Between two cysteines, in the short stretch Cys-Ile-Tyr-Cys, this target carries a tyrosine that an antibody can reach. The target is a glutaredoxin family protein from Bacillaceae, a family known for small redox proteins that often have such a cysteine pair at the active site.

Target sequence: MNIVVYSHSNCIYCNHQKQWMEENNIEFQEKDIKNDQESYMEFLKIKAPGTPFTIIKTKKTEHQIIGFNKEQLTKLLLQPNRMEQ

The binder is an antibody Fv, a heavy and a light variable domain, written here with the prefixes H: and L:. Residues are numbered straight along each chain, not by an antibody scheme.

Starting binder: VH: DVQLQESGPSLVKPSQTLSLTCSVTGDTKNIFYWSWIRKFPGNRLEYMGFVENDGGTKYNPSLKSRISITRDTSKNQYYLDLNSVTTEDTATYYCANGDLQYWGQGTLVTVSA VL: DIVLTQSPATLSVTPGNSVSLSCRASQSVDILLHWYQQKSHESPRLLIKYIAGLESGIPSRFSGSGSGTDFTLSINSVETEDFGMYFCQQDVNGQVTFGGGTKLEIK

This is the structural model for those sequences.
Amino acid sequence: MNIVVYSHSNCIYCNHQKQWMEENNIEFQEKDIKNDQESYMEFLKIKAPGTPFTIIKTKKTEHQIIGFNKEQLTKLLLQPNRMEQ
Amino acid sequence: DVQLQESGPSLVKPSQTLSLTCSVTGDTKNIFYWSWIRKFPGNRLEYMGFVENDGGTKYNPSLKSRISITRDTSKNQYYLDLNSVTTEDTATYYCANGDLQYWGQGTLVTVSA
Amino acid sequence: DIVLTQSPATLSVTPGNSVSLSCRASQSVDILLHWYQQKSHESPRLLIKYIAGLESGIPSRFSGSGSGTDFTLSINSVETEDFGMYFCQQDVNGQVTFGGGTKLEIK
């Protein structure tokens, strides 16, 4: 399972999501669109609607989460049936 | 998609409270805060503030003593109250989602004796 | 407050020509600069987000550029439907401000 979060330091909800993920021992790759030009260009290319923008890739599926959607992130990342991810 | 619609009085007298409602329809699961914006005569836009889904607020400092933004999740509505209005509060008032992608159609409020 | 200064205040153009609209910030807004169009009797419409990100459904003749404090909205080959007001907007630390607007009108 691969988790990528597009974020920047001036994004309040990005900071809340990263803190929530760390508190729940969820490993993720941060792509800082402010300080990393490659991440910024990726963010535009994928037409992300805003930040935070989270992509969760499994062997079978890809999920794109817009904003700090705690309910959806909990369902995808903290539910017992994610073993196949 | 999300649709927003402002409602409230079109005429308010000086010193009264301006009260507006924003009614929201559609899929709001990815929308976490809700904003009020106003446009003055002469095309100047002013961001007024927002309310989060949990009730947290942030207001434009120029309005901080007069503004209140609240919500009722059971009705999919949020509200603007602006106290002690003057003729300088005459504007078209918009509600929008927090990232300002979805806007209501706007409602003109005139403050006049 | 971060002040956004737009210039020119009014821009007259014959359809088919290209234009550039300027937005200057009083301090750096990094990538947090967005552009809106507002036609008469309509609500603002998001065109460009994060300097250069074209919003879904917006024609490709619109583009954004710039960095830090100096930003440009470009319209290649202006069409009659493009006339109206254009605003820049920043949201550093959630403290939203708008520019004063540029009116794009037919020459």
């Amino acid at each position: 399972m691969n988790i990528v979060v597009y974020s920047h330091s001036n994004c309040i909800y990005c900071n809340h999501q990263k803190q929530w993920m760390e508190e729940n021992n969820i490993e993720f790759q941060e792509k800082d669109i402010k300080n990393d030009q490659e991440s910024y260009m990726e963010f535009l290319k994928i037409k992300a609607p805003g930040t935070p923008f989270t992509i969760i890739k499994t062997k079978k599926t890809e999920h794109q989460i817009i904003g700090f959607n705690k309910e959806q992130l909990t369902k995808l990342l903290l539910q017992p049936n994610r073993m196949e991810q | 998609d999300v649709q927003l619609q402002e409602s409230g009085p079109s005429l308010v007298k000086p010193s009264q409270t301006l009260s507006l409602t924003c009614s929201v329809t559609g899929d709001t699961k990815n929308i976490f805060y809700w904003s009020w914006i106003r446009k003055f005569p002469g095309n100047r836009l002013e961001y007024m503030g927002f309310v989060e889904n949990d009730g947290g607020t942030k207001y434009n400092p120029s309005l901080k003593s007069r503004i209140s933004i609240t919500r009722d999740t059971s009705k999919n509505q949020y509200y603007l109250d602006l106290n002690s209005v003057t003729t300088e509060d005459t504007a078209t008032y918009y509600c929008a989602n927090g990232d300002l992608q979805y806007w209501g159609q706007g409602t003109l409020v005139t403050v006049s004796a | 407050d971060i002040v956004l200064t737009q210039s020119p205040a009014t821009l007259s153009v014959t359809p088919g020509n290209s234009v550039s609209l300027s937005c200057r910030a009083s301090q750096s807004v990094d990538i947090l600069l967005h552009w809106y169009q507002q036609k008469s009797h309509e609500s603002p419409r998001l065109l460009i987000k994060y300097i250069a990100g074209l919003e879904s459904g917006i024609p490709s003749r619109f583009s954004g550029s710039g960095s830090g404090t100096d930003f440009t909205l470009s319209i290649n080959s202006v069409e009659t439907e493009d006339f109206g007001m254009y605003f820049c907007q920043q949201d550093v630390n959630g403290q939203v401000t708008f520019g004063g607007g540029t009116k794009l009108e037919i020459k």

The tyrosine is the target's Tyr13. In the starting model H:Tyr33 lies against it and H:Glu52 hydrogen-bonds to it. Nearby, H:Asn30 and H:Phe32 cover the strand and loop around Ile66 to Asn69. The light chain takes the other side: L:Asp30 pairs with Lys34, L:Ile31 rests on Ile33 and Tyr40, and L:Lys49 and L:Tyr50 reach the Pro49-Gly50 loop and the helix carrying Phe43. Every structure and every binding change described here is computed; none has been observed in an experiment.

Start in the second light-chain loop, CDR-L2. Does L:Tyr50→Thr make this binder a better binder? No, a worse one, by prediction. In the starting binder, the tyrosine's side chain lies against the target's Phe43 and Gly50, while its backbone hydrogen-bonds to Tyr40. The threonine can't be placed reliably, so its contacts can't be read. A likely reason for the loss is that threonine is small and has no aromatic ring to set against Phe43. The starting binder remains the running best.

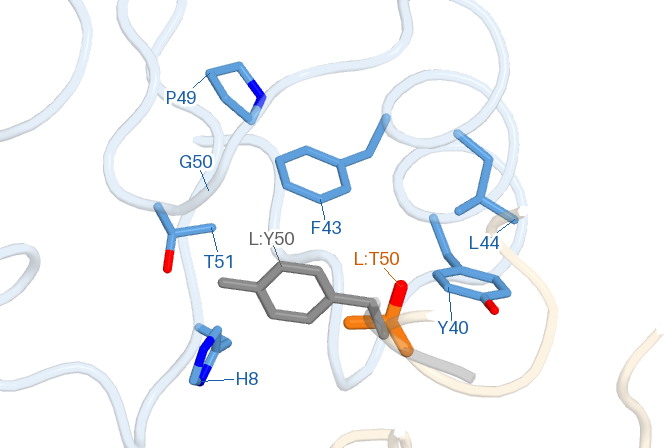
Close-up of L:Tyr50→Thr near the target's Tyr40, Phe43 and Gly50, with the old side chain in gray, the new one in orange and the target's residues in blue. Each close-up shows one of several predicted models, with close polar atoms joined by dashes; some don't hold up in repeat predictions, and the text doesn't count them.

Leucine is greasier than threonine. Does L:Tyr50→Leu/L:Gly53→Pro leave binding intact? No, it is predicted to impair it. The same tyrosine contacts are at stake, and L:Gly53, in the same loop, only grazes the target's Leu44. Neither new residue has a dependable position in the model. Leucine keeps the oily character but not the ring, which may matter; the proline could equally be to blame. The running best doesn't change.

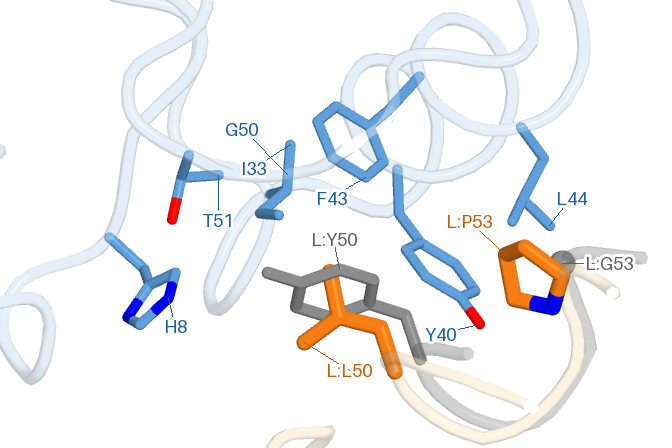
Close-up of L:Tyr50→Leu and L:Gly53→Pro, with the target's Tyr40, Phe43, Leu44 and Gly50.

Now move to CDR-L1, where L:Ile31 rests on the target's Ile33 and Tyr40. Describe the predicted binding consequence of the L:Ile31→Phe/L:Gly53→Ala variant. Decline. Phenylalanine is bulkier than isoleucine and may not fit the same space, but neither replacement is placed with confidence, and the two can't be separated. The running best is still the starting binder.

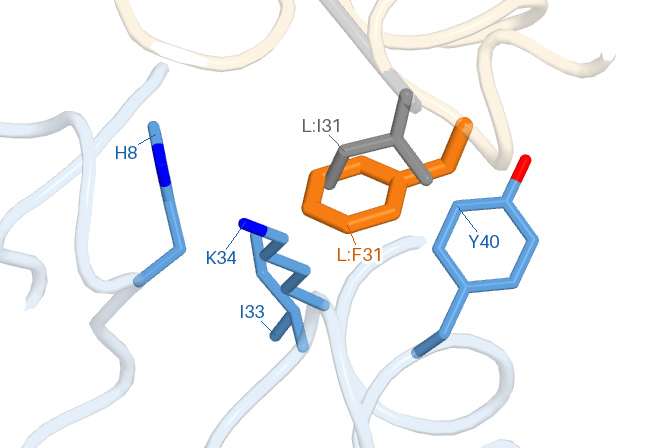
Close-up of L:Ile31→Phe beside the target's Ile33, Lys34 and Tyr40.

L:Val92 sits in CDR-L3, at the edge of the target's Asn10. Judge the L:Val92→Thr variant: does predicted binding to the target drop? No, it holds about steady. Valine makes only a slight contact with Asn10, and so does threonine. The two are close in size, which fits so small an effect. With nothing gained, this mutant is not carried forward.

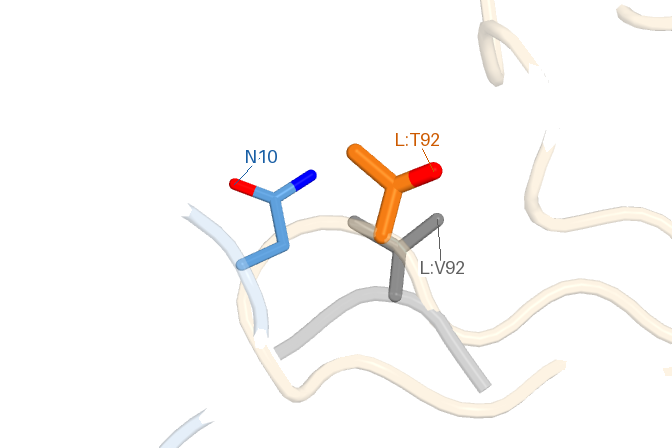
Close-up of L:Val92→Thr beside the target's Asn10.

Return to Tyr13. Does H:Glu52→Ala, in CDR-H2, do anything to binding at all? Yes, it is predicted to weaken it. The glutamate both touches Tyr13 and hydrogen-bonds to it. Alanine has no polar group in its side chain to replace that bond, a reasonable explanation for the loss, though its own placement is uncertain. The running best keeps its glutamate.

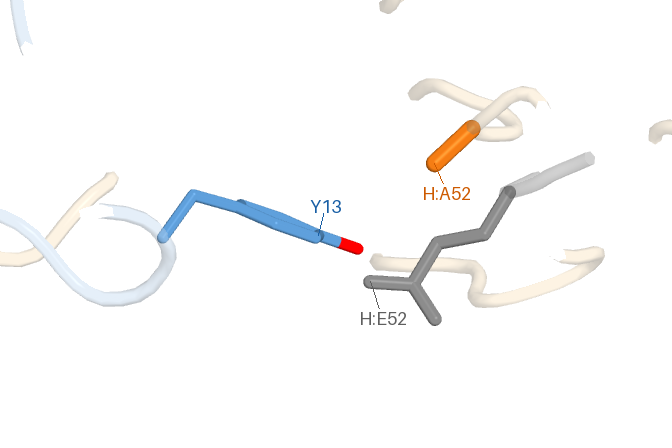
Close-up of H:Glu52→Ala facing the target's Tyr13.

What if position 50 of the light chain becomes polar? Does L:Tyr50→Asn/L:Ile51→Val make this binder a better binder? No, the prediction is a worse one. Asparagine can hydrogen-bond, but it lacks the tyrosine's ring. L:Ile51 had only a marginal contact with the target's Tyr40, yet its share of the loss can't be ruled out, since neither new side chain is confidently placed. The starting binder stays in front.

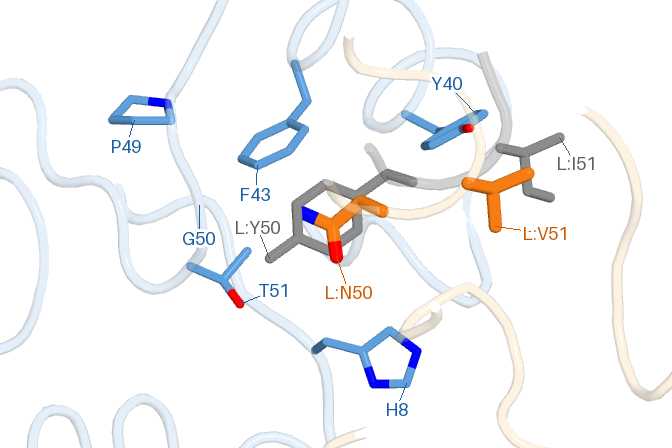
Close-up of L:Tyr50→Asn and L:Ile51→Val, with the target's Tyr40, Phe43 and Gly50.

Two places along, L:Ala52 just reaches the target's Tyr40 and Leu44. Does L:Ala52→Met leave binding intact? Yes, essentially untouched in the prediction. The longer methionine lies properly against both residues, so here added contact brings no clear predicted gain. The contacts don't explain why. The running best is unchanged.

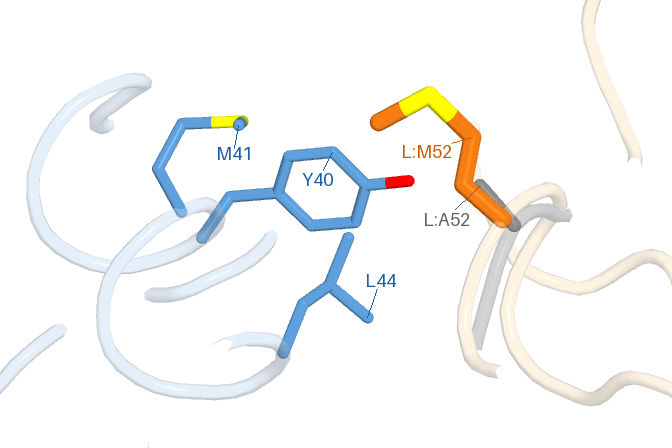
Close-up of L:Ala52→Met beside the target's Tyr40, Met41 and Leu44.

Consider leucine at that position, with a smaller residue in CDR-H1. Describe the predicted binding consequence of the H:Phe32→Val/L:Ala52→Leu variant. Improvement. H:Phe32 covered the target's Gly67, Phe68 and Asn69; valine keeps only Asn69. L:Leu52 settles against Tyr40 and Leu44, much as methionine did. Elsewhere, the backbone of H:Lys29 bonds to Asn69, H:Phe50 comes to rest on Tyr13, and L:Asn93 joins Asn10 backbone to backbone. Which replacement deserves the credit is unknown. This mutant becomes the running best.

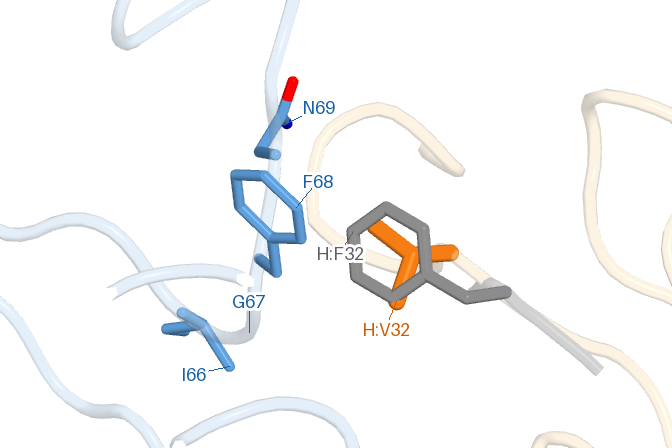
Close-up of H:Phe32→Val beside the target's Gly67, Phe68 and Asn69.

That puts H:Phe50, in CDR-H2, against Tyr13. Judge the H:Phe50→Leu variant: does predicted binding drop? No, it climbs, and by a large step. Leucine itself touches Tyr13 less than phenylalanine did. But the side chain of H:Tyr33 now hydrogen-bonds to the backbone of Phe68, and H:Asp99 reaches Pro49. Perhaps the smaller side chain gives its neighbors room. This mutant is the new running best.

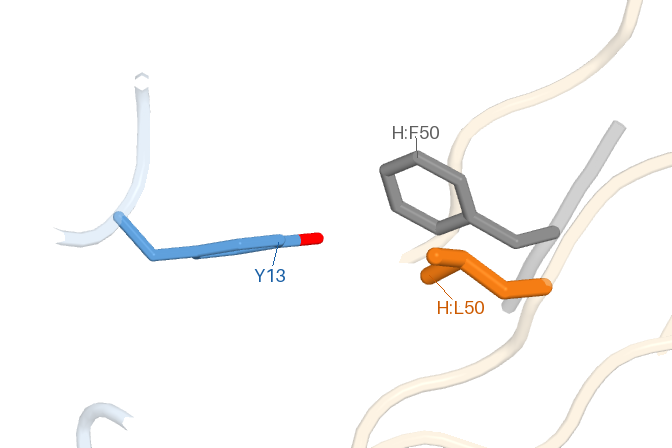
Close-up of H:Phe50→Leu beside the target's Tyr13.

In the running best, L:Asp30 forms a salt bridge with the target's Lys34 and a hydrogen bond to Asn10. Does L:Asp30→Arg/L:Leu54→Ser do anything to binding at all? Yes, it is predicted to weaken it severely. Arginine puts a positive charge close to the positive Lys34, so repulsion probably contributes. L:Ser54 keeps the backbone hydrogen bond to Lys47 that L:Leu54 made, though its part in the loss isn't isolated. L:Asn93 gains a hydrogen bond to Asn10, while H:Asp99 loses Pro49. The mutant is dropped.

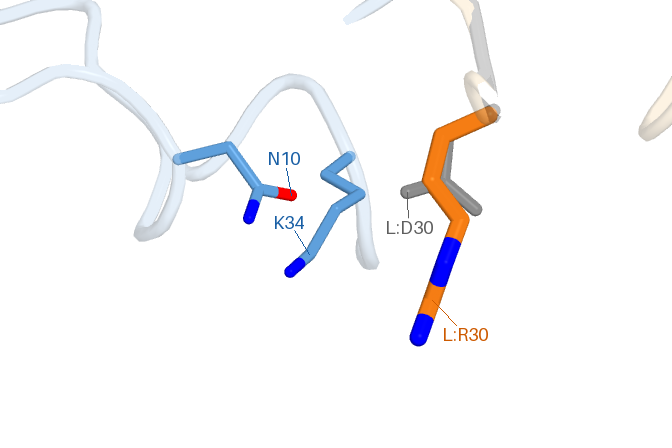
Close-up of L:Asp30→Arg beside the target's Asn10 and Lys34.

L:Lys49 is a framework residue whose side chain hydrogen-bonds to the backbone of the target's Ala48 and Pro49. Does L:Ile31→Leu/L:Lys49→Phe/L:Tyr50→Asn make this binder a better binder? No, a far worse one, by prediction. Phenylalanine can't make the lysine's hydrogen bonds, and asparagine again lacks tyrosine's ring. None of the three is placed reliably, and their shares can't be divided. The running best stands.

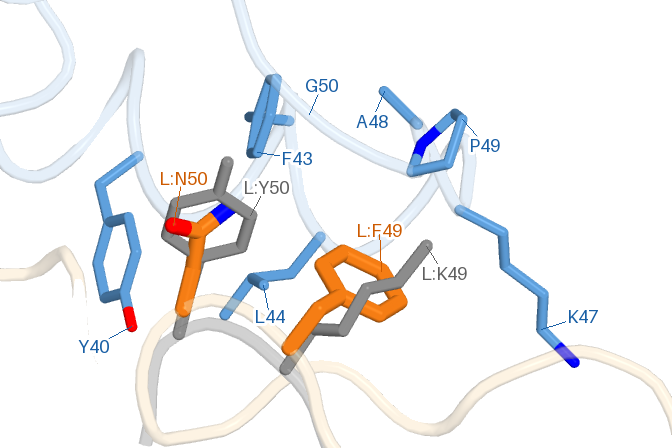
Close-up of L:Lys49→Phe and L:Tyr50→Asn, with the target's Tyr40, Phe43, Ala48 and Pro49.

Does H:Tyr33→Phe/L:Ile31→Tyr/L:Gly53→Leu leave binding intact? No, it is predicted to impair it badly. H:Phe33 still lies against Tyr13 but, without a hydroxyl, loses the hydrogen bond to the backbone of Phe68. L:Tyr31 adds Lys34 to its contacts, and L:Leu53 covers Leu44 and Lys47. H:Lys29 and H:Asn30 also find Gln72, and L:Asp30 touches His8. Against these gains, H:Asp99 leaves Pro49 and L:Leu54 loses its bond to Lys47. No single replacement can be blamed, and the running best stays.

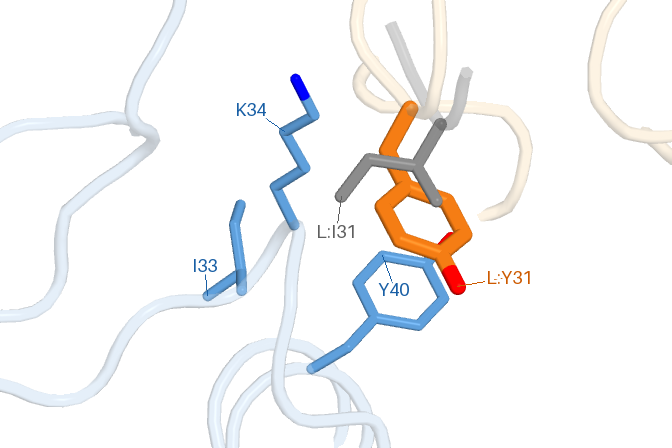
Close-up of L:Ile31→Tyr beside the target's Ile33, Lys34 and Tyr40.

In CDR-L3, L:Gly94 merely brushes the target's Asn10. Describe the predicted binding consequence of the L:Gly94→Asn variant. Improvement. The asparagine side chain hydrogen-bonds to the backbone of Ile12 and lies against Ile12 and Tyr13. Glycine has no side chain to do either, which probably accounts for the gain, even though L:Asp30 loses its salt bridge with Lys34. This mutant becomes the running best.

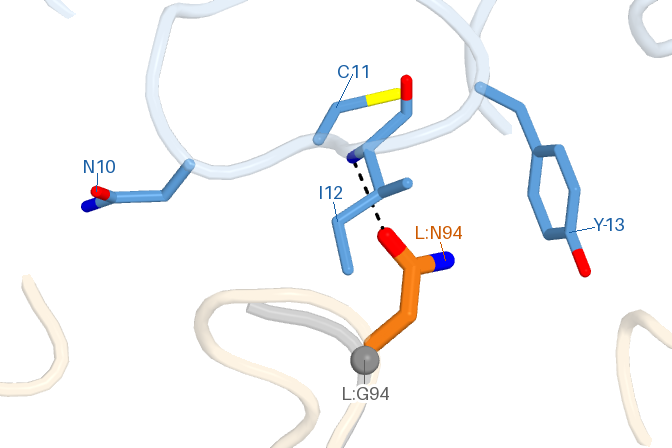
Close-up of L:Gly94→Asn beside the target's Asn10, Ile12 and Tyr13.

Next come three milder swaps on the light chain. Judge the L:Ile31→Val/L:Lys49→Arg/L:Tyr50→His variant: does predicted binding drop? Yes, it drops steeply. Valine and arginine keep the contacts of the residues they replace. Histidine keeps the backbone bond to Tyr40 and the contact with Phe43, but loses Ile33 and Gly50; being smaller than tyrosine, it may simply cover less. The salt bridge to Lys34 returns, while L:Leu54 loses its bond to Lys47. The cause can't be pinned to one residue, and the running best is kept.

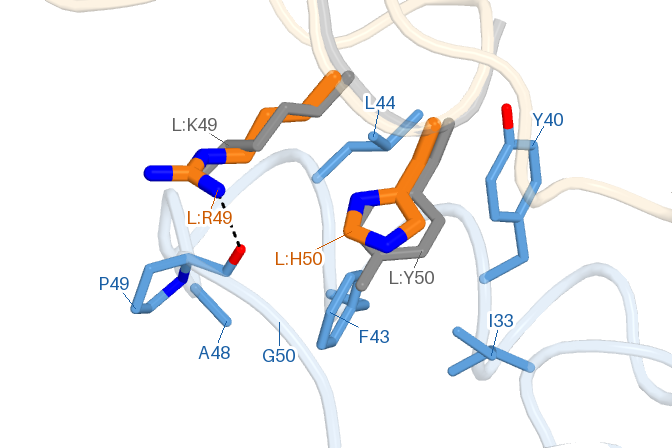
Close-up of L:Lys49→Arg and L:Tyr50→His, with the target's Ile33, Phe43, Pro49 and Gly50.

On the heavy chain, H:Lys58 in CDR-H2 and H:Asp99 and H:Gln101 in CDR-H3 all sit at the margin of the contact. Does H:Lys58→Leu/H:Asp99→Asn/H:Gln101→Asp do anything to binding at all? Yes, it is predicted to strengthen it. H:Asn99 lies more fully on Pro49, H:Leu58 still skims Tyr13, and H:Asp101 still skims Pro49. These small shifts hardly explain the gain, and the three can't be told apart. Together they form the new running best.

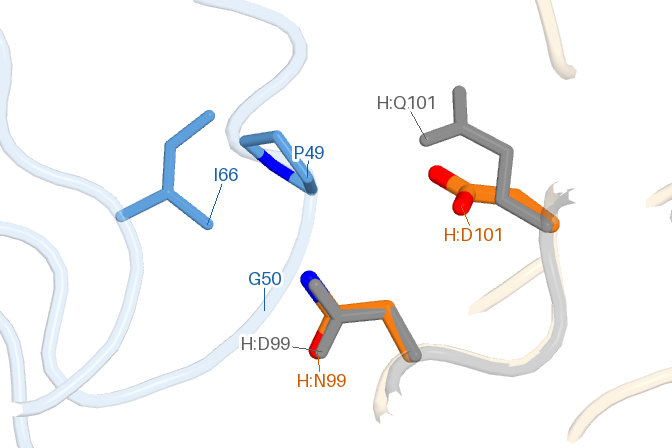
Close-up of H:Asp99→Asn and H:Gln101→Asp beside the target's Pro49, Gly50 and Ile66.

Finally, L:Gly53 on its own. Does L:Gly53→Val make this binder a better binder? No, a far worse one is predicted. Valine gains contact with Leu44, but H:Asn99 loses Pro49, L:Leu52 loses Tyr40, and L:Leu54 loses its bond to Lys47. The added bulk probably disturbs its neighbors. The running best remains as it was.

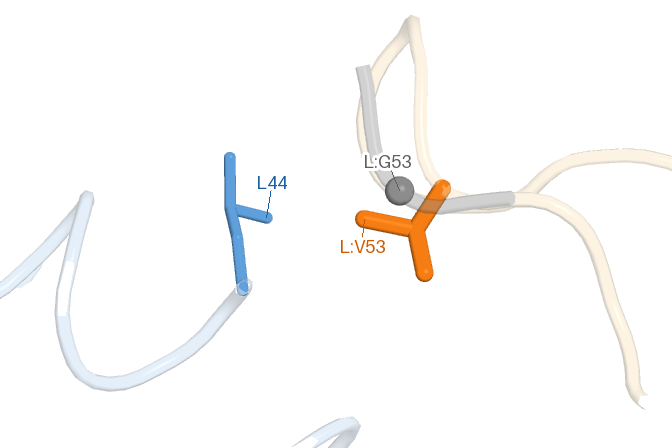
Close-up of L:Gly53→Val beside the target's Leu44.

The overall best is therefore the mutant completed by H:Lys58→Leu/H:Asp99→Asn/H:Gln101→Asp, on top of H:Phe32→Val, H:Phe50→Leu, L:Ala52→Leu and L:Gly94→Asn. It is predicted to bind far better than the starting binder.

Final binder: VH: DVQLQESGPSLVKPSQTLSLTCSVTGDTKNIVYWSWIRKFPGNRLEYMGLVENDGGTLYNPSLKSRISITRDTSKNQYYLDLNSVTTEDTATYYCANGNLDYWGQGTLVTVSA VL: DIVLTQSPATLSVTPGNSVSLSCRASQSVDILLHWYQQKSHESPRLLIKYILGLESGIPSRFSGSGSGTDFTLSINSVETEDFGMYFCQQDVNNQVTFGGGTKLEIK

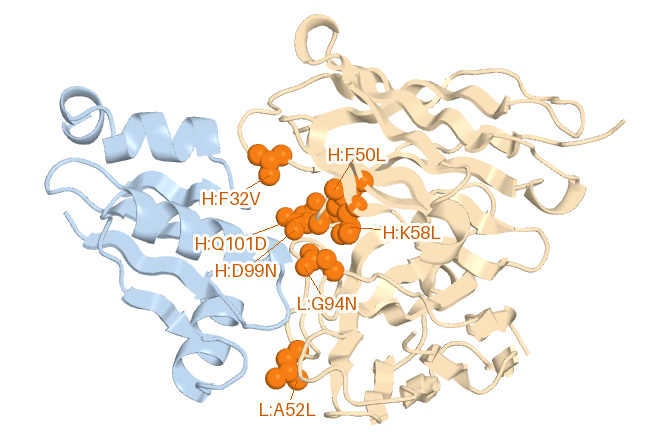
The whole final complex, with the target in pale blue, the binder in pale orange and the side chains that differ from the start as orange spheres.

What does this target want from a binder? Around Tyr13, the predictions favor an acid at H:52, a leucine rather than a phenylalanine at H:50, and an asparagine at L:94 that can also bond to the backbone of Ile12. H:Tyr33 serves both Tyr13 and the backbone of Phe68, though its hydroxyl was removed only alongside other changes.

Around Tyr40, Phe43 and Gly50, they favor keeping L:Tyr50. Threonine alone is predicted to hurt, and leucine, asparagine and histidine all appear in weaker combinations. L:Gly53 is best left as glycine: valine alone costs a great deal, and every combination that changes it falls. L:52 accepts a larger oily residue, but whether leucine itself helps is unresolved.

Near Lys34, a negative residue at L:30 suits the charge, and a positive one is best avoided. L:Ile31 and L:Lys49 are sensible to keep, with less certainty, since they changed only in company. The broader lesson is that extra contact alone doesn't ensure better predicted binding; a new side chain must also leave its neighbors' contacts in place.